The starting design was a 121-residue nanobody (VHH) that sat against its target, a small CPxCG-related zinc finger protein, with all three CDR loops and a little of its framework. All structures and effects on binding described here came from computer prediction, and none was measured at the bench.

Target sequence: MTCSACGSATISFAVPAKHRSDAPSGAAIASFCPHCLTLESAPTEDEVTTDKPDFTRVSDRFPTQPERAIPLALAIGLCSSLATNRAAIESLLEAVERAGADPLLVFDRLSADPSIEPAIDLERRRHQLEQLRD

Starting nanobody: QVQLQESGGGLVQAGGSLRLSCTTSGFIDPYAIDSWFRQAPGEEREFVGAIFWPSGNTDYADSVKGRFTISRDNAKNTFYLQMNSLKTEDTAVYYCARAYQNENDGYEQVWGQGTQVTVSS

This is the structural model for those sequences.
């Protein structure tokens, strides 16, 4: 599947049941763009491509373990609408932390990565999320 | 709401050049992606290239690298696709698109109506 915003090949992944309500349109399969960091619902025919999503395509600094990578990808994508998705984002970031990763550190590294062209102001979103957790 | 309007399509001989324009309404968001896609009959829409904001960096599909260039004129709220060394396989309807963060911190993508480019041998 390709990104509808920038044409890059996306990362498709199955959304775990516990995170399904946080997926775009509640979809069972989500599509994450490793270049512009947008998140879209994916058609169910993409199920065959979701067995081993490769998040190293985002960055060397992006978590590779699904328990970290999937909730982080969902949280980053939902940052496109922070006001609407605030509770979901906070819950997803807590899941990332419980799985052993520092999500705001990853936000910082992605903001500094010249190979990534975010569709949103990622640095502003990271700052806003930092304020919410205080 | 942002609206996009393409112009500049037409008939051109292989090896020739053509410049497409996409005029956008409204203010450009600091973080936007302005892109060109194309679709030939019976095929899926194909990415052609994009220009990213605020960096100004561009990216192109392998099939058009070195031949196509995207640029922008901020004063006219217009971005362009300069197509050189055209081939018959470049024949398609070309669409411009913008992905951007709107005034309500929401994400939107808008598309133009499309413009036909036909490359004859």
């Amino acid at each position: 599947m390709t990104c509808s915003a920038c044409g890059s090949a996306t990362i498709s992944f199955a959304v775990p049941a516990k995170h399904r309500s946080d997926a775009p349109s509640g979809a069972a399969i989500a599509s994450f763009c490793p270049h512009c960091l947008t998140l879209e619902s994916a058609p169910t025919e993409d199920e065959v491509t979701t067995d081993k999503p490769d998040f190293t395509r985002v960055s060397d600094r992006f978590p590779t373990q699904p328990e970290r990578a999937i909730p982080l990808a969902l949280a980053i994508g939902l940052c496109s609408s922070l006001a609407t998705n605030r509770a979901a984002i906070e819950s997803l970031l807590e899941a990332v932390e419980r799985a052993g990763a520092d999500p705001l550190l990853v936000f910082d590294r992605l903001s500094a990565d010249p190979s990534i062209e975010p569709a949103i102001d990622l640095e502003r979103r990271r700052h806003q999320l930092e304020q919410l957790r205080d | 709401q942002v609206q996009l309007q393409e112009s500049g399509g037409g008939l051109v001989q292989a090896g020739g050049s053509l410049r497409l324009s996409c005029t956008t309404s409204g203010f450009i968001d600091p973080y936007a992606i302005d892109s060109w896609f194309r679709q030939a009959p019976g095929e899926e829409r194909e990415f052609v290239g994009a220009i990213f904001w605020p960096s100004g960096n561009t990216d192109y599909a392998d099939s058009v690298k070195g031949r196509f260039t995207i640029s922008r004129d901020n004063a006219k709220n217009t971005f362009y696709l300069q197509m050189n060394s055209l081939k018959t396989e470049d024949t398609a309807v070309y669409y411009c698109a913008r992905a951007y963060q709107n005034e309500n911190d929401g994400y939107e993508q808008v598309w133009g109506q499309g413009t036909q480019v036909t490359v004859s041998s």

Residues are numbered sequentially along each chain, not by an antibody scheme. The nanobody lay mostly on target loops. In CDR1, Tyr31 rested on target Ile120 and Asp121, and Ile33 sat among target Ala5, Cys6, Cys36 and Ala119. Framework Phe47 covered target Cys6 and Gly7. In CDR2, Phe52 lay against target Cys6, His35 and Glu117, while Ser55 and Asn57 hydrogen-bonded to that glutamate.

In CDR3, Ala99 touched target Ala5, Gln101 leaned on target Ile120, and Asp105 formed salt bridges with Arg124 and Arg125 on a target helix. Binder Tyr107 packed against target Thr38, Ser80 and Ala119, and binder Gln109 hydrogen-bonded to target Ser4. Each step made one edit to the nanobody that was the best design so far and was judged against it.

Step 1 changed serine 35 to asparagine in CDR1, and the variant was far inferior by the score. The serine had only grazed target Ala5, yet with asparagine the nanobody could not be placed reliably. So light a contact does not explain the loss, though there may have been no room for a larger side chain.

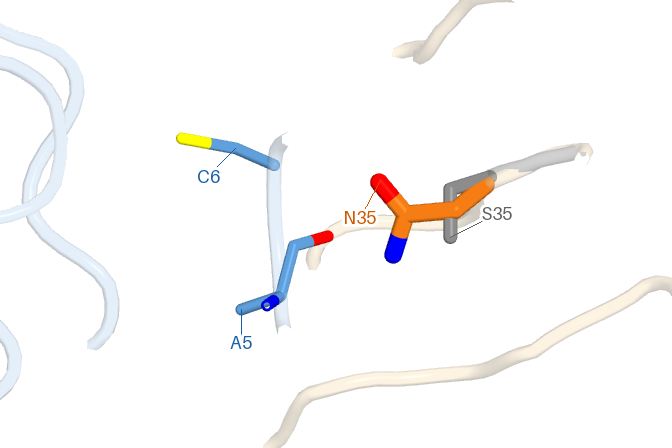
Serine 35 to asparagine, laid onto the earlier pose, with the old side chain gray, the new one orange, and target Ala5 and Cys6 blue. The close-ups each come from a single predicted structure, whose polar contacts are dashed; a bond that most other predictions lack is treated as absent in the text.

Step 2, aspartate 105 to leucine in CDR3, was expected to reduce affinity greatly. The aspartate had paired with target Arg124 and Arg125, and the variant had no dependable pose. Leucine offers neither charge nor side-chain hydrogen bonds, so it probably left those arginines without a partner.

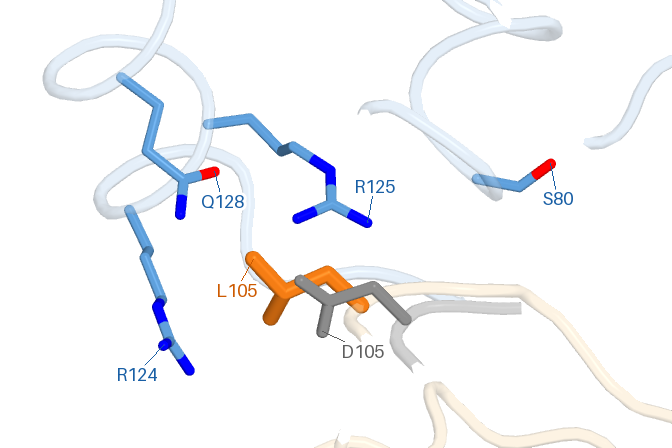
Aspartate 105 to leucine, with target Ser80, Arg124, Arg125 and Gln128.

In step 3, phenylalanine 52 to asparagine in CDR2 proved much inferior by the score. The ring had spanned target Cys6, His35 and Glu117, and without it the binding mode became uncertain. A short polar amide presumably could not cover the same surface.

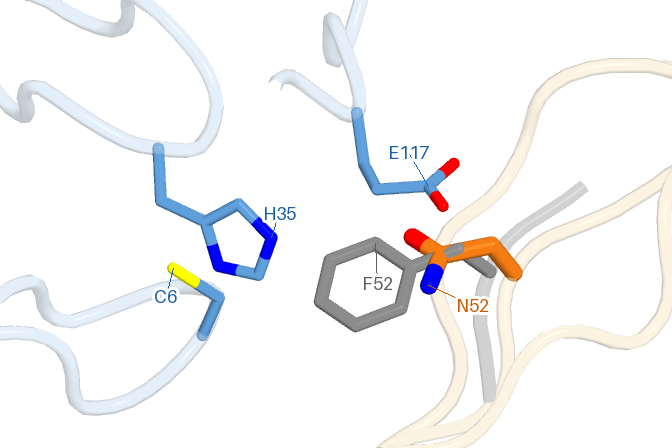
Phenylalanine 52 to asparagine, overlaid on the earlier pose beside target Cys6, His35 and Glu117.

Step 4 changed aspartate 105 to asparagine, which was expected to reduce affinity. No trustworthy pose replaced the one with salt bridges to target Arg124 and Arg125. Asparagine has nearly the shape of aspartate but is neutral, which suggests that the charge itself mattered. Its polarity may be why it cost less than leucine had.

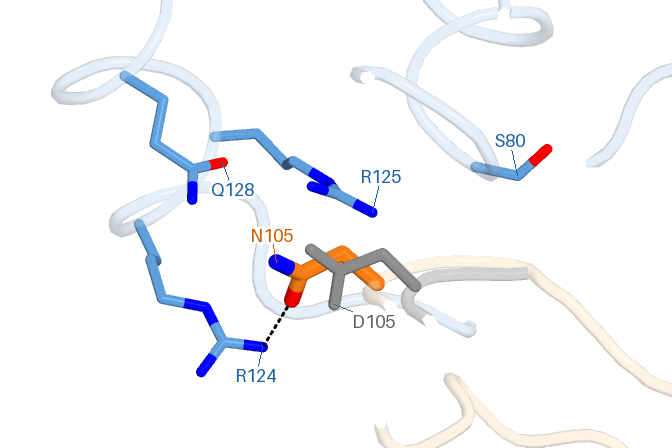
Aspartate 105 to asparagine near target Ser80, Arg124, Arg125 and Gln128.

In step 5, glycine 106 to aspartate in CDR3 proved far superior by the score. Glycine had just brushed target Ser80 and Ser81, whereas aspartate rested against Ser81 and hydrogen-bonded to it. Nearby, binder Tyr107 gained packing on target Ile120, and binder Asp105 lost its packing on target Arg125 while keeping the salt bridge. A carboxylate is a good acceptor for a serine, and replacing flexible glycine may also have steadied the loop. The edit was carried forward.

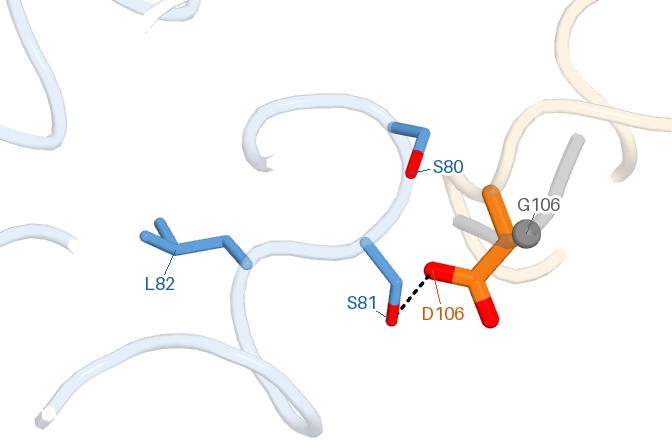
Glycine 106 to aspartate, with target Ser80, Ser81 and Leu82.

Step 6 changed isoleucine 33 to asparagine in CDR1 and was expected to reduce affinity sharply. Isoleucine had nestled among target Ala5, Cys6, Cys36 and Ala119, and the variant found no convincing placement. Those small, largely nonpolar side chains would probably do little to repay an amide for the water it shed.

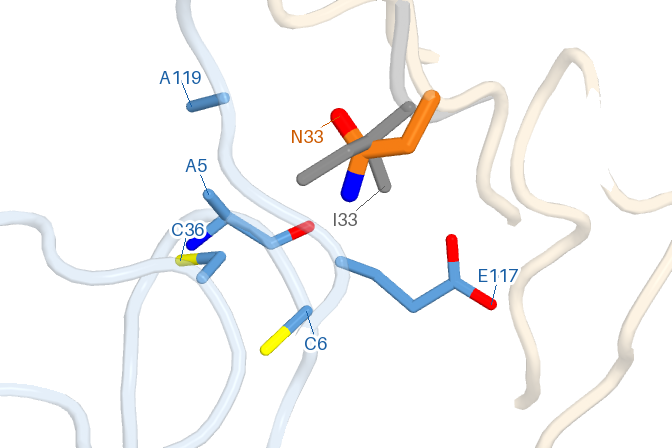
Isoleucine 33 to asparagine on the earlier pose, among target Ala5, Cys6, Cys36, Glu117 and Ala119.

Step 7, aspartate 105 to tyrosine, gave a design far inferior by the score. In the best design so far, the aspartate had salt bridges to target Arg124 and Arg125, a hydrogen bond from its backbone to Arg125, and a hydrogen bond to target Gln128. With tyrosine the pose was unresolved. The likely causes were the lost charge and a bulky ring at a polar site.

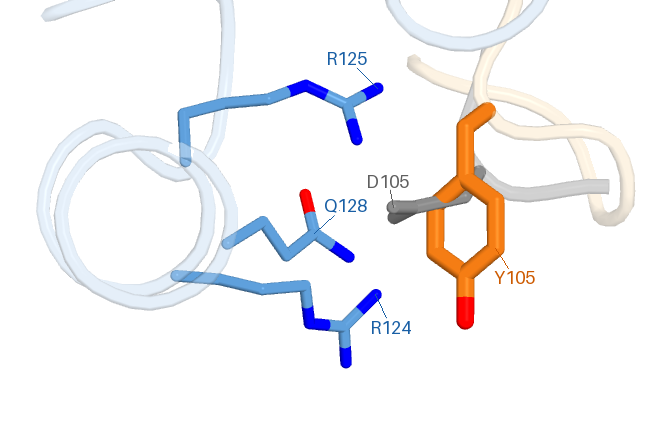
Aspartate 105 to tyrosine beside target Arg124, Arg125 and Gln128.

Step 8 changed tyrosine 107 to leucine in CDR3 and was expected to enhance affinity. Tyrosine had lain against target Thr38, Ser80, Ala119 and Ile120, with a hydrogen bond between its backbone and that of Ser80. Leucine gave up Thr38 but preserved the rest. The ring and hydroxyl thus seemed dispensable, and a smaller aliphatic side chain may have fitted better beside Ala119 and Ile120. Leu107 joined Asp106 in the best design so far.

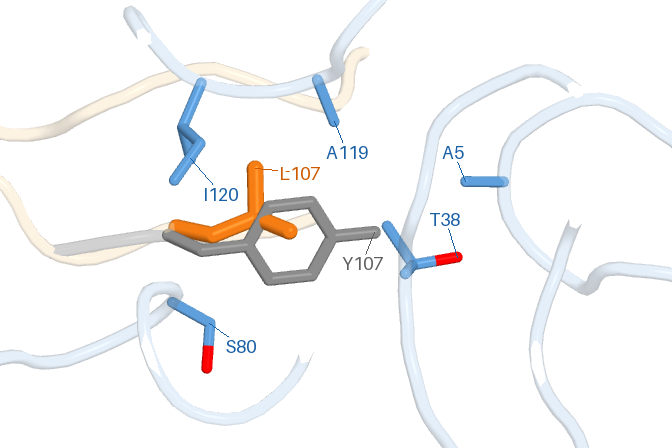
Tyrosine 107 to leucine, with target Ala5, Thr38, Ser80, Ala119 and Ile120.

With step 9, glutamine 101 to glutamate in CDR3, the design became much inferior by the score. Glutamine had leaned on target Ile120 and hydrogen-bonded to the backbone of target Asp121, while glutamate yielded no reliable complex. Its side chain is similar in size but cannot donate a hydrogen bond, and it would bring negative charge near Asp121. Either difference could have been responsible.

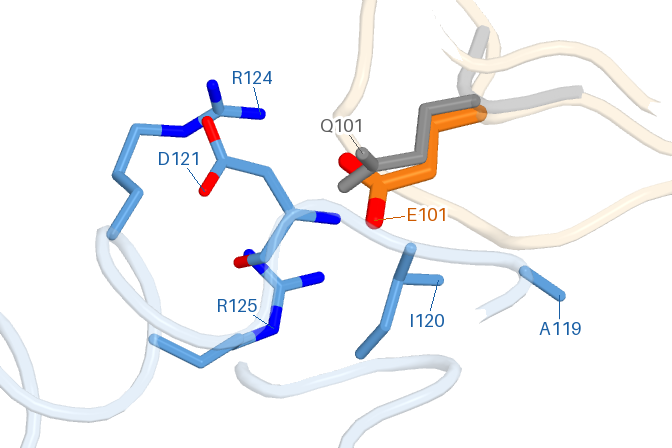
Glutamine 101 to glutamate, set on the earlier pose near target Ala119, Ile120, Asp121, Arg124 and Arg125.

Step 10, tyrosine 31 to asparagine in CDR1, was expected to reduce affinity by a large margin. The tyrosine had stretched over target Ile120 and Asp121, and the variant's position on the target was left in doubt. Asparagine was probably too short and polar to stand in for the ring's broad face.

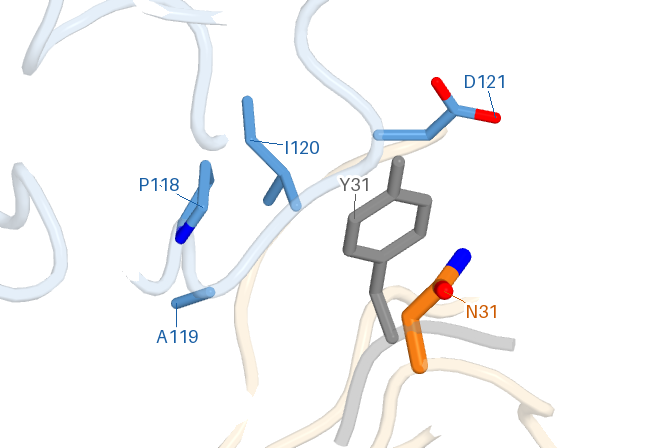
Tyrosine 31 to asparagine on the earlier pose, alongside target Pro118 through Asp121.

Step 11 changed phenylalanine 52 to methionine, with a result far inferior by the score. The ring's packing against target Cys6, His35 and Glu117 gave way to an uncertain pose. Methionine is also hydrophobic and fairly large, so the site appeared to depend on the flat, rigid shape of the ring as well.

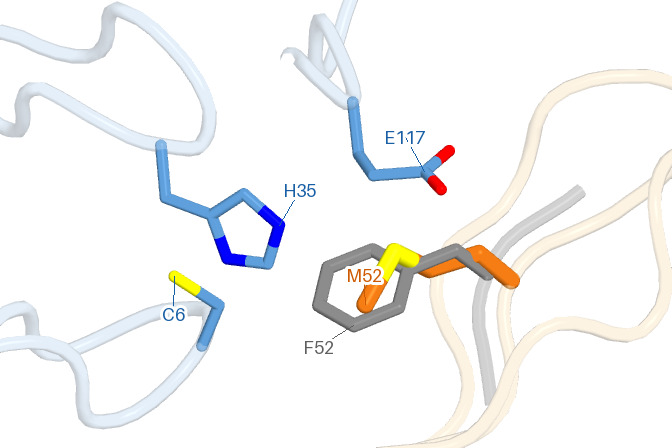
Phenylalanine 52 to methionine, laid onto the earlier pose with target Cys6, His35 and Glu117.

In step 12, serine 55 to aspartate in CDR2 was expected to reduce affinity greatly. Serine had hydrogen-bonded to target Glu117, and the variant could not be positioned with confidence. A hydroxyl can donate to a carboxylate, whereas another carboxylate would most likely repel it. The residue that had suited binder position 106, facing a serine, did not suit a position facing an acid.

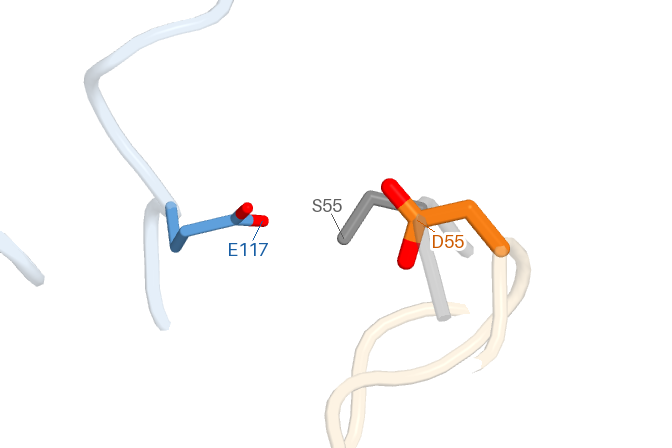
Serine 55 to aspartate, overlaid on the earlier pose next to target Glu117.

Step 13 changed glutamine 101 to tryptophan and came out far inferior by the score. Glutamine had touched target Ile120 and bonded to the backbone of target Asp121, but no credible pose emerged with tryptophan. The indole may have been too bulky to make that bond. Together with the glutamate result, this pointed to a need for a slim, neutral, polar side chain.

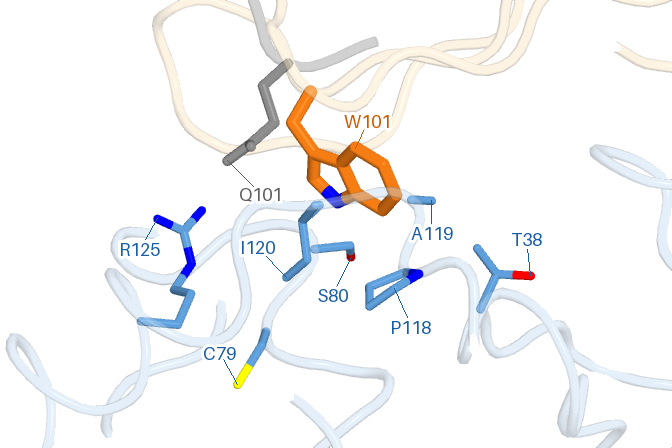
Glutamine 101 to tryptophan on the earlier pose, amid target residues including Thr38, Ser80, Ala119, Ile120 and Arg125.

Step 14, isoleucine 33 to leucine, was expected to reduce affinity steeply. Isoleucine had fitted against target Ala5, Cys6, Cys36 and Ala119, and its isomer left the pose unsettled. The two differ in where the side chain branches, so this patch seemed to select for shape as well as for nonpolar character.

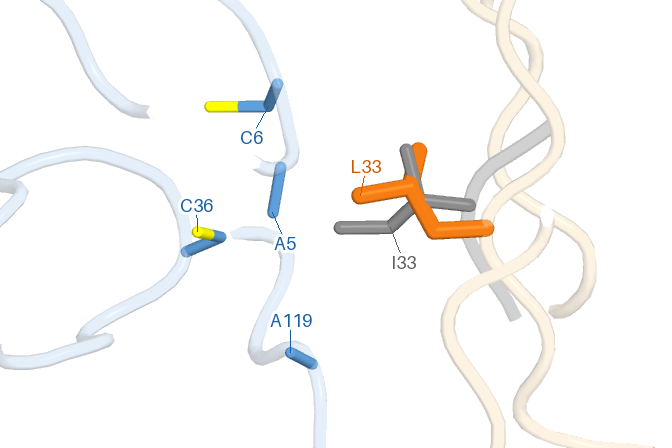
Isoleucine 33 to leucine among target Ala5, Cys6, Cys36 and Ala119.

In step 15, tyrosine 31 to leucine was inferior by the score. Leucine held on to target Asp121 but lost the tyrosine's contact with target Ile120. The setback was milder than with asparagine, consistent with a nonpolar side chain supplying part of the packing and the longer ring reaching the rest.

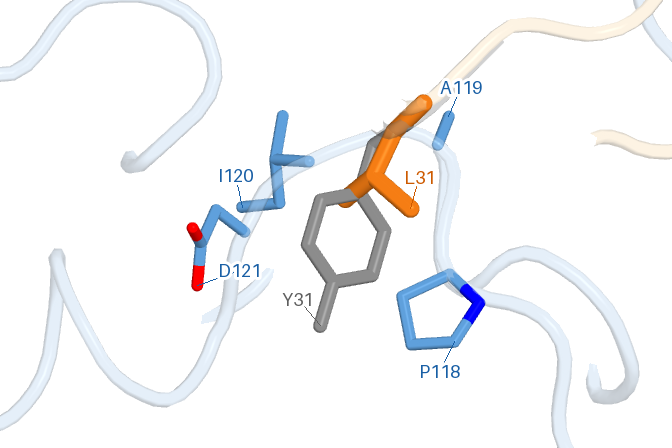
Tyrosine 31 to leucine alongside target Pro118, Ala119, Ile120 and Asp121.

Step 16 changed aspartate 105 to serine and was expected to reduce affinity. The pose shifted, and the serine lay against target Gly77 and Leu78 where the aspartate had engaged target Arg124 and Arg125. Binder Tyr31 gained packing on target Ala119 and a hydrogen bond to target Asp121, and binder Asn57 gained packing on target Glu117. However, binder Ile33 came away from target Cys6 and Ala119, and binder Gln101 stopped packing on target Ile120.

The salt bridges therefore seemed to help fix the nanobody's orientation. Every replacement at position 105 had removed the charge and fared worse, the small polar ones less so than leucine or tyrosine.

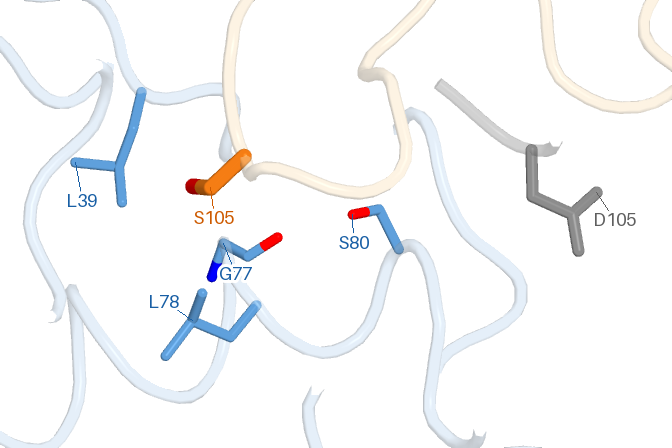
Aspartate 105 to serine, with the old binder laid onto the new pose near target Leu39, Gly77, Leu78 and Ser80.

Step 17, phenylalanine 52 to serine, was much inferior by the score. With the ring gone from target Cys6, His35 and Glu117, the prediction offered no firm placement. Serine probably left a gap and, like asparagine and methionine, could not supply an aromatic face.

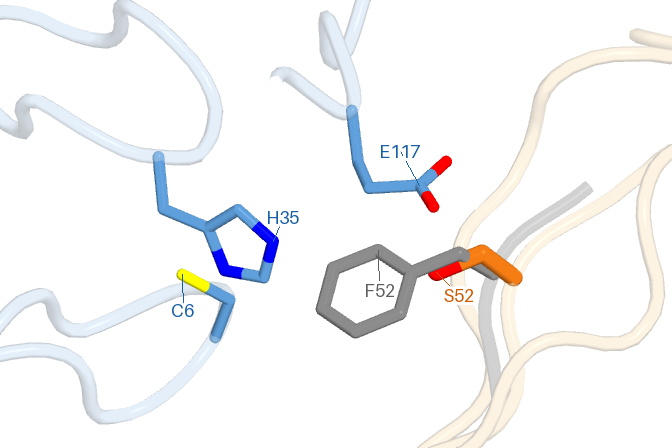
Phenylalanine 52 to serine, set on the earlier pose with target Cys6, His35 and Glu117.

Step 18 changed proline 30 to lysine in CDR1 and was expected to enhance affinity. Neither residue touched the target consistently, so the contacts do not explain the gain. Removing proline may have eased the backbone next to binder Tyr31, or a positive charge may have suited a target that is acidic overall. The edit was kept.

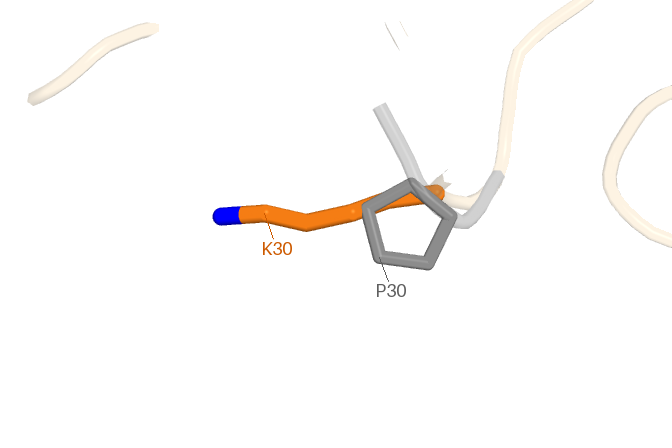
Proline 30 to lysine, with no target residue near enough to be drawn.

The best design overall was that of step 18, which combined proline 30 to lysine, glycine 106 to aspartate and tyrosine 107 to leucine. It was far superior to the starting design by the score, and its interface was predicted with confidence.

Final nanobody: QVQLQESGGGLVQAGGSLRLSCTTSGFIDKYAIDSWFRQAPGEEREFVGAIFWPSGNTDYADSVKGRFTISRDNAKNTFYLQMNSLKTEDTAVYYCARAYQNENDDLEQVWGQGTQVTVSS

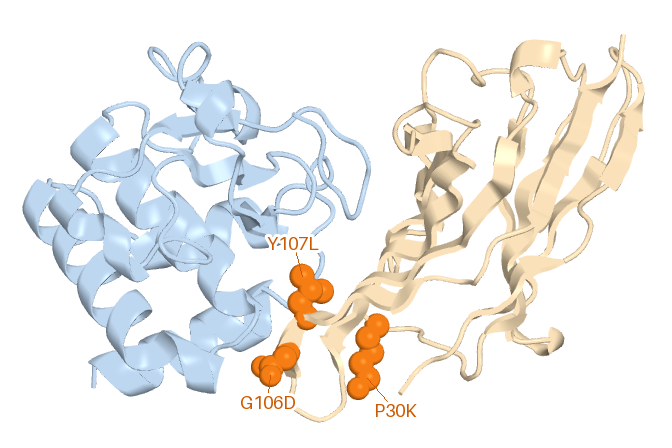
The whole final complex, with the target pale blue, the binder pale orange, and the changed side chains Lys30, Asp106 and Leu107 as orange spheres.

Against this target, the predictions favored closely fitted packing on its loops, supported by specific polar contacts. The packing called for binder isoleucine at 33 against target Ala5, Cys6, Cys36 and Ala119, phenylalanine at 52 across target Cys6, His35 and Glu117, and tyrosine at 31 over target Ile120 and Asp121. At binder position 107, leucine was preferred to tyrosine, with the backbone bond to target Ser80 intact.

For the polar contacts, they favored binder Asp105 facing target Arg124 and Arg125, Asp106 beside target Ser81, neutral Gln101 at the backbone of target Asp121, and the hydroxyl of Ser55 at target Glu117. Binder Phe47, Asn57 and Gln109 also stayed in the interface but were never varied, and lysine was preferred to proline at 30 without a steady contact.

The predictions disfavored removing the binder's charge at 105, placing an acid at 55 or 101, giving up the rings at 31 or 52, and adding bulk as asparagine at 35 or tryptophan at 101. They also gave little room to seemingly conservative swaps, such as leucine at 33 or methionine at 52.